The starting design is an antibody Fv that sits against bacterial rare lipoprotein A, with its heavy chain (HC) gathered around a short aromatic helix and the neighbouring strands and loops, and its light chain (LC) along the segment that follows the helix. The structures and binding outcomes described here all come from computation, and none has been measured.

The target sequence is: MGLPVSGLASTYSDFFINKMTASGDIYTHAGFTAALLPRERWREVPLGTKLKLTYQGRSVIVKVNDRGAGDGSMARVLDLSRAAYASLTGIPLSAITDKTAGIINLQSIVIVPPNSALGPVSK

The starting Fv is: VH: QVQLVQSGAEVKKPGASVKVSCKASGYTFTDDQMNWMRQAPGQGLEWMGWIIDYGGRIKYADKFQGRVTFTLDTSISTAYMELSRLRSDDTAVYYCAREDSDLKALDYWGQGTLVTVSS VL: DVVMTQSPLSLPVTLGQPASISCRSSQSLVTKDGDNLLHWYLQKPGQSPQLLIYKASNRFSGVPDRFSGSGSGTDFTLKISRVEAEDVGVYYCMQTISLLYTFGQGTKLEIK

Backbone model:
Amino acid sequence: MGLPVSGLASTYSDFFINKMTASGDIYTHAGFTAALLPRERWREVPLGTKLKLTYQGRSVIVKVNDRGAGDGSMARVLDLSRAAYASLTGIPLSAITDKTAGIINLQSIVIVPPNSALGPVSK
Amino acid sequence: QVQLVQSGAEVKKPGASVKVSCKASGYTFTDDQMNWMRQAPGQGLEWMGWIIDYGGRIKYADKFQGRVTFTLDTSISTAYMELSRLRSDDTAVYYCAREDSDLKALDYWGQGTLVTVSS
Amino acid sequence: DVVMTQSPLSLPVTLGQPASISCRSSQSLVTKDGDNLLHWYLQKPGQSPQLLIYKASNRFSGVPDRFSGSGSGTDFTLKISRVEAEDVGVYYCMQTISLLYTFGQGTKLEIK
């Protein structure tokens, strides 16, 4: 059992603004964070772990600070902050709404060192 | 006028399931989230979880994880709570309540549904 | 989980006198905007709970101004300046800053 190498991701709704995540952080759309949905088939991944995510040639580094919500698709593995979603899709953060946000299929999910800088990965 | 109307009282045997409905009116159902609480006789309020109309986002209190299911039917502005494998200590009044997005508080509550689980 | 602790759990009060109920949380309830996501409810005998105070200090619509809320962070107080017969019931504090919401144990207010 291990962290999935790819999978479906969605993003946080406006509902979550100012709510406390599992780590005790306060959620903002502007942070580079993610929830890793708790499933029996994952290795236990501590809160604070940083992941490099790749979608269609774009990469972002996020901190896992939450556990996700819902009983959605068995393939959905992450919920991304709006900023992380924006970075991966190339859609400006200000243009993403609850009605327009969609599910993306991440091509790569990789644990990176704790001192990795959060945010978009320069090319 | 915001109003939440719940289904009627139910009597169940241990091991059965119960499904309580909560029909909303007086607001745009998909704009706010629904919460479920229960209250055993003579006891305090206990939060069971919430559901929002956003990609199947649901949170259950740990105590109910694996036994409770929330659903929405947005076409009729109705939320449902189903509790399975009932036992006598599930006897309680079950409430739905709307969470207002701006207040971040449960501002309107249903009238409650008594579920009695008797041996 | 964020633990909410109320005191007292039983509060006998003489009509016309003030009443005060304390609620303490195990974690800070403050958002980045400075709001405290702490709410007070009253459940009158035989009724559903009703919202009194939201975000620590804001009276909900239709709530008499004898009810007031104060506090920040982890310590909160509900006050009733002059208790009336209709104020009888159980008072609950509740936090909604966590995604796992919790209520206090309840404080039963009675006229003695």

Numbering runs sequentially along each chain, and residues without an HC or LC label belong to the target. HC W50 and HC I52 lie against F15 and F16, joined by HC Q33 at F15 and LC L99 at F16. Nearby, K19 forms a salt bridge with HC E99 and hydrogen bonds with LC Y101 and the backbone of LC T96. CDR-H2 also reaches S10, T11, D79 and the loop around G70, while CDR-L1 meets N18 and I26. Each design is made from the best one so far, the incumbent, and compared with it.

The first design carries HC I58Y in CDR-H2, where the isoleucine contributes only a main-chain hydrogen bond with the backbone of G70. The modelled interface improves, and this design becomes the incumbent. The tyrosine keeps the bond and also rests against G70 and D71. Glycine leaves the peptide backbone exposed, and a flat ring probably suits that surface better than a branched aliphatic group.

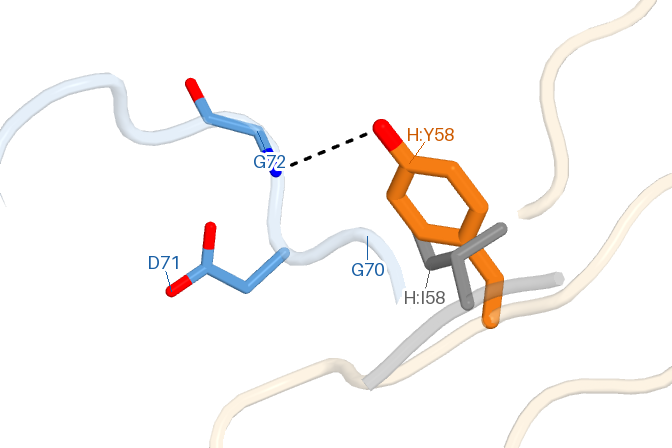
HC I58Y is shown with the old side chain in gray, the new one in orange, and target residues G70, D71 and G72 in blue. Each close-up shows one of several predicted models, with close polar atoms joined by dashes; the description keeps to bonds found in a majority of the models.

HC G55S gives a side chain to a CDR-H2 glycine that only grazes D71. The predicted effect is negative, and the substitution is dropped. The serine finds no lasting partner, while neighbouring HC Y54 loses its hydrogen bond to the T11 backbone and its packing against T11 and Y12. The loop appears to be disturbed without gaining anything in return.

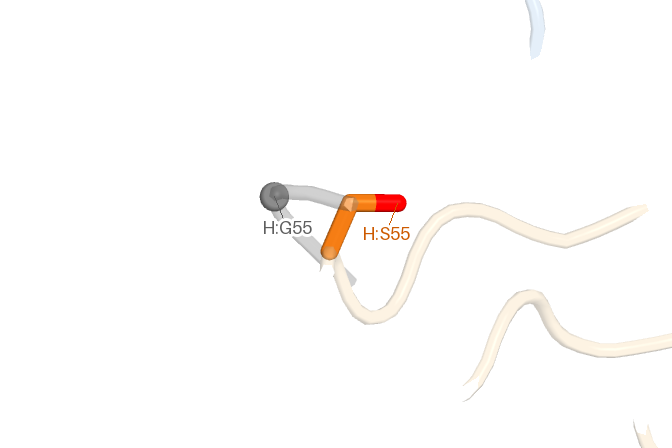
HC G55S is shown with no target residue near enough to be drawn.

The design HC K104R/LC L99V alters both CDR3 loops. The lysine hydrogen-bonds to the backbone of F15 and I17, and the leucine lies against F16 and K19. The pair is predicted to be severely damaging and is discarded. No reliable binding geometry emerges. A broad guanidinium group may fit the backbone site poorly, or valine may be too short to reach its partners, but the two effects cannot be separated.

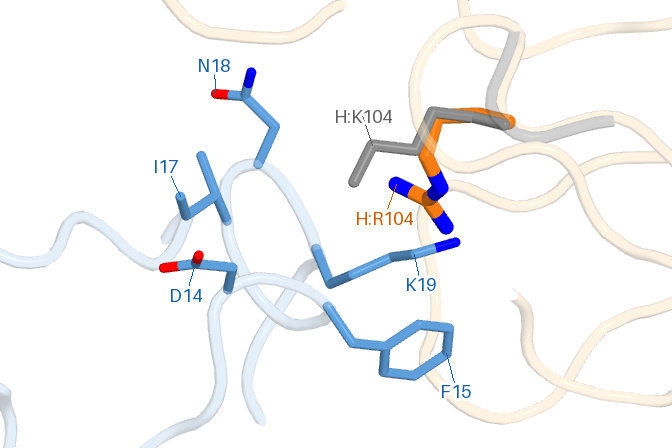
HC K104R is laid onto the incumbent's pose, beside target D14, F15, I17, N18 and K19.

In HC G55E/LC K32N, the glycine near D71 is replaced together with a CDR-L1 lysine that leans on I26 and T28. This design is predicted to bind more tightly, and both substitutions join HC I58Y in the incumbent. The glutamate hydrogen-bonds to S10, although it lies near the like charge of D79 and HC Y54 loses its packing against T11. The asparagine retains contact with I26 alone. Glutamate plausibly pays its way by reaching a partner that serine does not, but the gain could also come from the light chain.

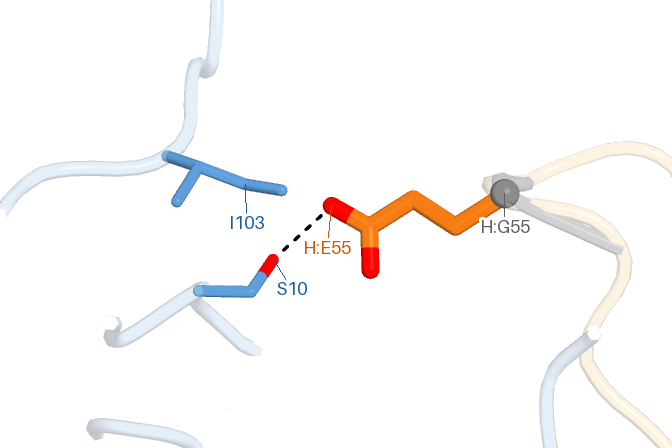
HC G55E is shown with target S10 and I103.

Next comes HC R57Y/LC S98P. In the incumbent, this CDR-H2 arginine lies along A69 and D71 and forms a salt bridge with D79, close to the positive charge of R76. The CDR-L3 serine only brushes M20. The modelled interface deteriorates sharply, and the incumbent stands. The Fv can no longer be placed with confidence. Tyrosine cannot supply the salt bridge, and proline restricts a loop that binds through its backbone, so either could be responsible.

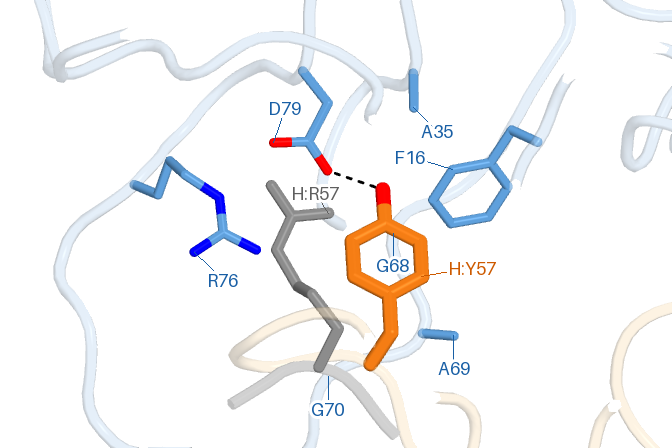
HC R57Y is shown among target residues including F16, A69, G70, R76 and D79.

LC I97F/LC S98P combines the same proline with a change to its neighbour, an isoleucine that touches I26 and shares a backbone hydrogen bond with M20. The combination is predicted to be strongly deleterious and is set aside. With no dependable pose, there are no new contacts to read. Added bulk beside a constrained residue may put CDR-L3 out of register with the target strand.

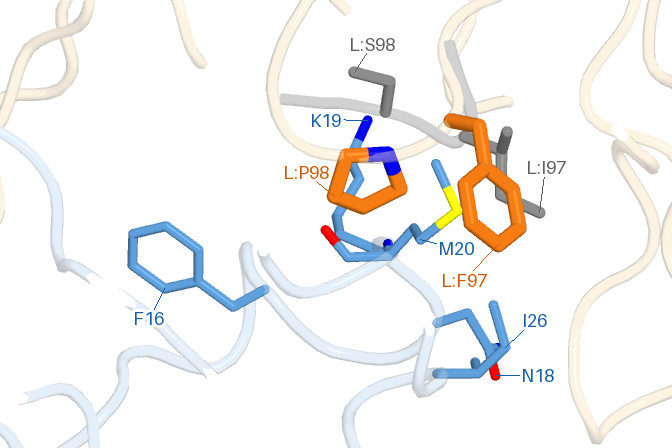
LC I97F/LC S98P is laid onto the incumbent's pose, near target F16, N18, K19, M20 and I26.

HC Y54T/LC N32L changes separate parts of the interface. The CDR-H2 tyrosine hydrogen-bonds to the T11 backbone and rests against S13 and D98, while the CDR-L1 asparagine touches I26. The design is predicted to bind much more weakly, and neither substitution is kept. Its position on the target is unresolved. Threonine probably cannot span the distance that tyrosine covers, although the leucine may contribute to the loss.

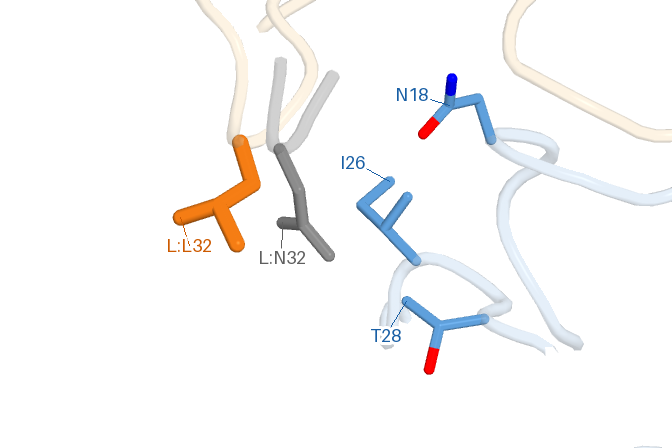
LC N32L is superimposed on the incumbent's pose, with target N18, I26 and T28.

With HC Y54H/HC R57Y, both substitutions fall in CDR-H2, at the tyrosine that bonds to T11 and the arginine that pairs with D79. The predicted effect is negative, leaving the incumbent in place. The histidine preserves the T11 bond and the S13 contact but not the contact with D98. The new tyrosine hydrogen-bonds to S10 and D79 and lies against F16 and R76, while HC E55 gives up its bond to S10 and settles against I103. These new contacts apparently fail to repay what is lost, including the charge pair with D79.

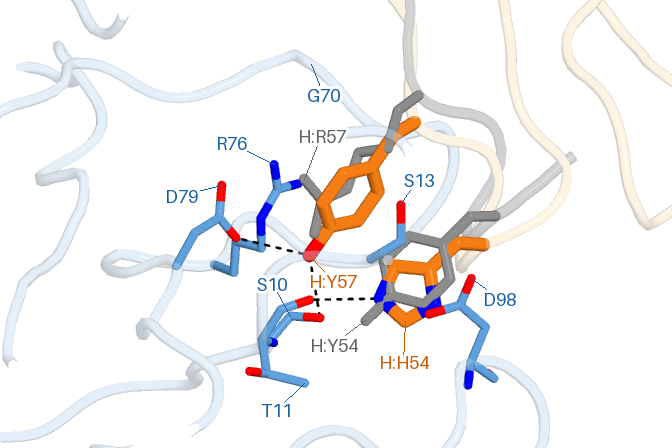
HC Y54H/HC R57Y is shown with target S10, T11, S13, G70, R76, D79 and D98.

HC Y54H/LC I97F again replaces the tyrosine beside T11, now along with the isoleucine beside M20 and I26. The modelled interface deteriorates greatly, and the design is rejected. Here the histidine has no stable hold on the target, and HC E55 loses its bond to S10. The phenylalanine keeps the isoleucine's contacts and adds packing against M20, which LC Q27 also reaches, while HC R57 gains a bond to the T11 backbone. The losses in CDR-H2 offer a likely explanation, though the larger ring may carry a cost that its contacts do not reveal.

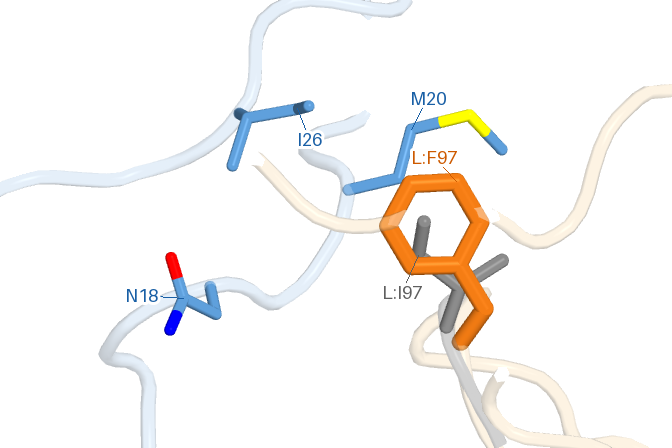
LC I97F is shown beside target N18, M20 and I26.

The single substitution LC T31L replaces a CDR-L1 threonine that sits against N18. It is predicted to be highly damaging, so the threonine stays. The model yields no trustworthy arrangement of the complex. Because N18 is polar and also hydrogen-bonds to LC D33, a larger, purely hydrophobic neighbour may crowd it or shield it from water.

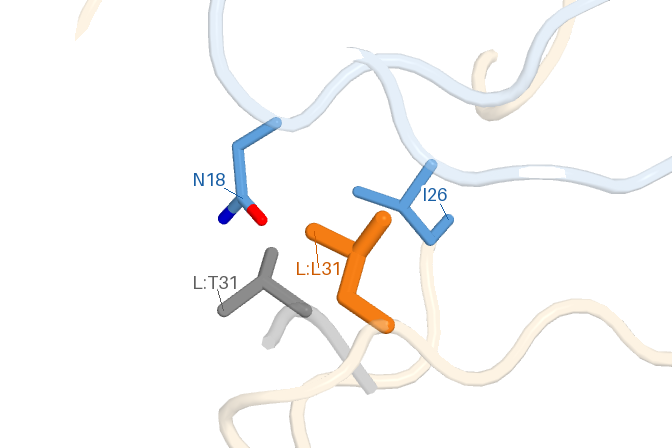
LC T31L is shown with target N18 and I26.

HC Y54H/LC S98P revisits the tyrosine that contacts T11, S13 and D98 and the serine at the edge of M20. Binding is predicted to be far weaker, and the incumbent is retained. Once more the pose is uncertain. This has happened with each design containing the proline, whereas its partner substitutions all allow a defined pose in other pairings. The pattern suggests a backbone cost in CDR-L3, although the proline is not tested alone.

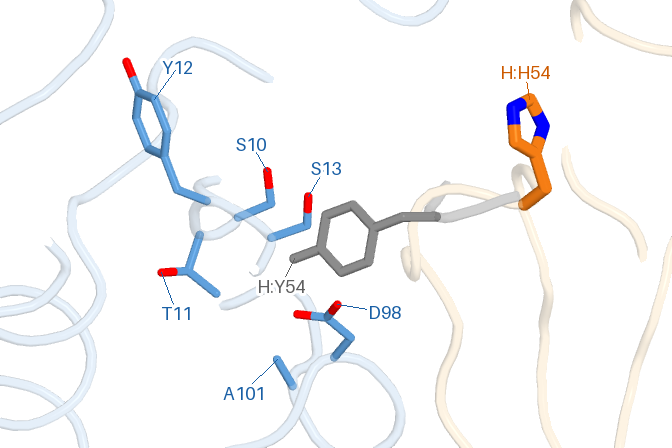
HC Y54H is shown with target S10, T11, Y12, S13, D98 and A101.

HC R57E/HC E99G changes the arginine paired with D79 and the CDR-H3 glutamate paired with K19. The predicted effect is strongly negative, and both original residues remain. No convincing bound geometry is found. Electrostatics is the likely cause, since one substitution puts an acid near D79 and the other takes away the counter-charge of K19, but their separate costs are unknown.

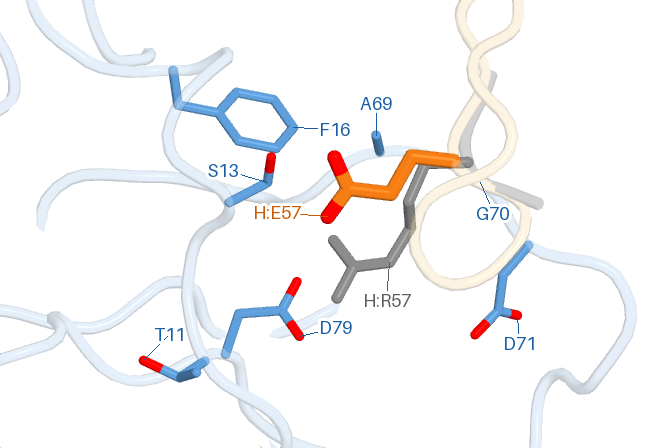
HC R57E is laid onto the incumbent's pose, among target residues including A69, G70, D71 and D79.

In HC S101N/LC L99N, a CDR-H3 serine with no persistent target contact changes alongside the leucine that covers F16 and K19. The design is predicted to be deleterious and is not carried forward. HC N101 only skims D14 and F15, and LC N99 makes glancing contact with F16, K19 and M20. Exchanging the leucine's hydrophobic packing for such light contacts probably accounts for the decline, though the heavy-chain change may share in it.

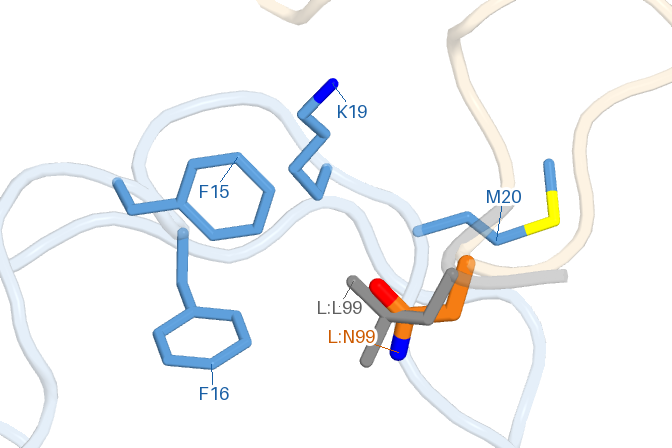
LC L99N is shown with target F15, F16, K19 and M20.

HC I52V shortens by one carbon a CDR-H2 side chain that lies against F15 and F16. The modelled interface deteriorates severely, and isoleucine is kept. The valine design has no well-defined pose. As both residues are hydrophobic and beta-branched, the result suggests that this aromatic patch depends on an exact fit.

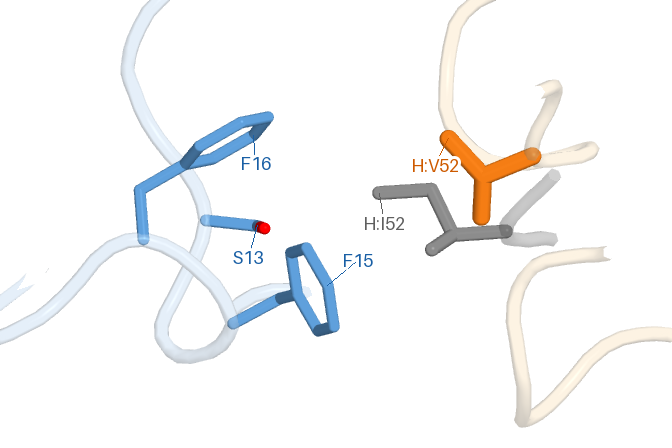
HC I52V is shown beside target S13, F15 and F16.

LC I97F/LC L99N alters the CDR-L3 isoleucine at M20 and I26 and the leucine at F16 and K19. This design is predicted to bind much more weakly and does not replace the incumbent. The phenylalanine keeps the backbone bond and touches K19, M20 and I26, but the asparagine leaves F16 and only brushes M20 and D66. HC K59 also loses its packing against A69. Extra contact along the strand seems unable to compensate for the lost hold on F16, and the ring itself may be unfavorable.

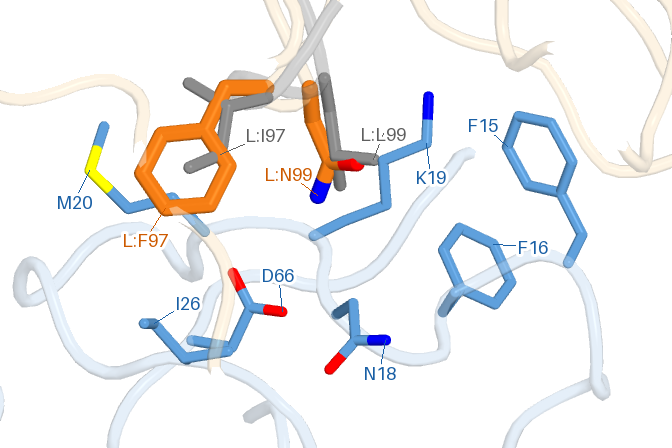
LC I97F/LC L99N is shown among target residues including F16, K19, M20, I26 and D66.

HC Q33Y places an aromatic ring in CDR-H1, where glutamine rests against F15. The substitution is predicted to be very damaging and is discarded. The complex cannot be modelled with confidence, so contacts do not explain the result. One possibility is that HC W50 and HC I52 leave too little room around F15 for another ring.

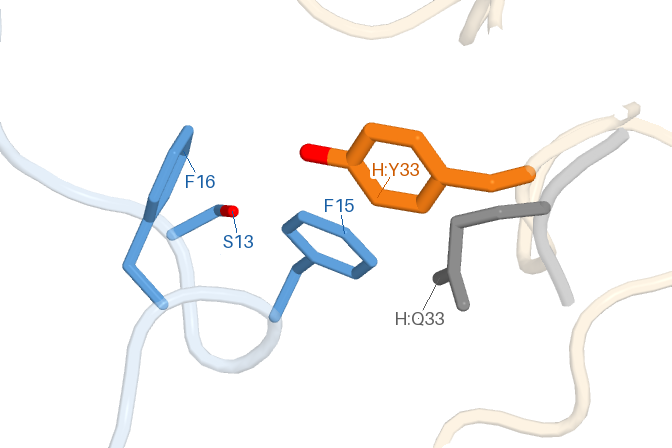
HC Q33Y is shown with target S13, F15 and F16.

The best design overall is HC G55E/HC I58Y/LC K32N. It is predicted to bind much more tightly than the starting Fv, and its interface is modelled with moderate confidence.

Its sequence is: VH: QVQLVQSGAEVKKPGASVKVSCKASGYTFTDDQMNWMRQAPGQGLEWMGWIIDYEGRYKYADKFQGRVTFTLDTSISTAYMELSRLRSDDTAVYYCAREDSDLKALDYWGQGTLVTVSS VL: DVVMTQSPLSLPVTLGQPASISCRSSQSLVTNDGDNLLHWYLQKPGQSPQLLIYKASNRFSGVPDRFSGSGSGTDFTLKISRVEAEDVGVYYCMQTISLLYTFGQGTKLEIK

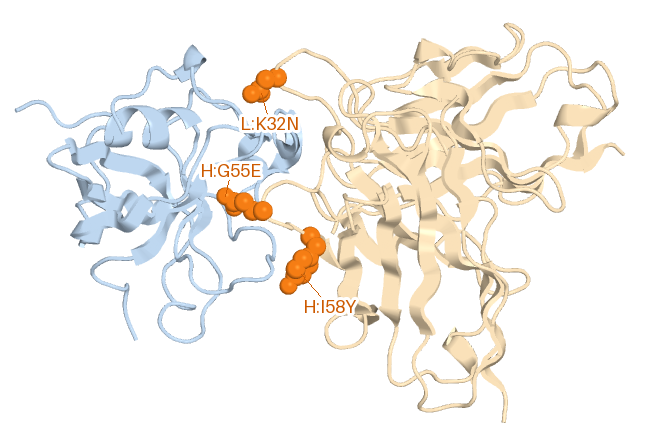
The whole final complex is shown with the target in pale blue, the binder in pale orange, and the side chains of HC G55E, HC I58Y and LC K32N as orange spheres.

Against this target, the predictions favor a binder that preserves a closely fitted centre and adds contact through CDR-H2. Around F15 and F16, they favor the aromatic HC W50, the full aliphatic reach of HC I52 and LC L99, and the slender HC Q33. The polar framework pairs an acid at HC 99 with K19 and an arginine at HC 57 with D79. It also includes hydrogen bonds from HC K104, HC Y54 and HC K59 to the target backbone and from LC Y101 to K19, with the small, polar LC T31 and LC D33 beside N18. Several of these preferences rest on paired substitutions or on modelled contacts alone.

The clearest predicted gain is a tyrosine at HC 58, lying over G70 and D71. A glutamate at HC 55 that reaches S10 is favored in combination with asparagine at LC 32, whereas serine at HC 55 is disfavored. The predictions argue against shrinking or enlarging the side chains around F15, removing the salt bridges, shortening HC Y54, or placing leucine at LC 31. In CDR-L3, where the backbone pairs with M20, they favor keeping LC I97 and LC S98, since every design with phenylalanine at the former or proline at the latter is predicted to bind far more weakly.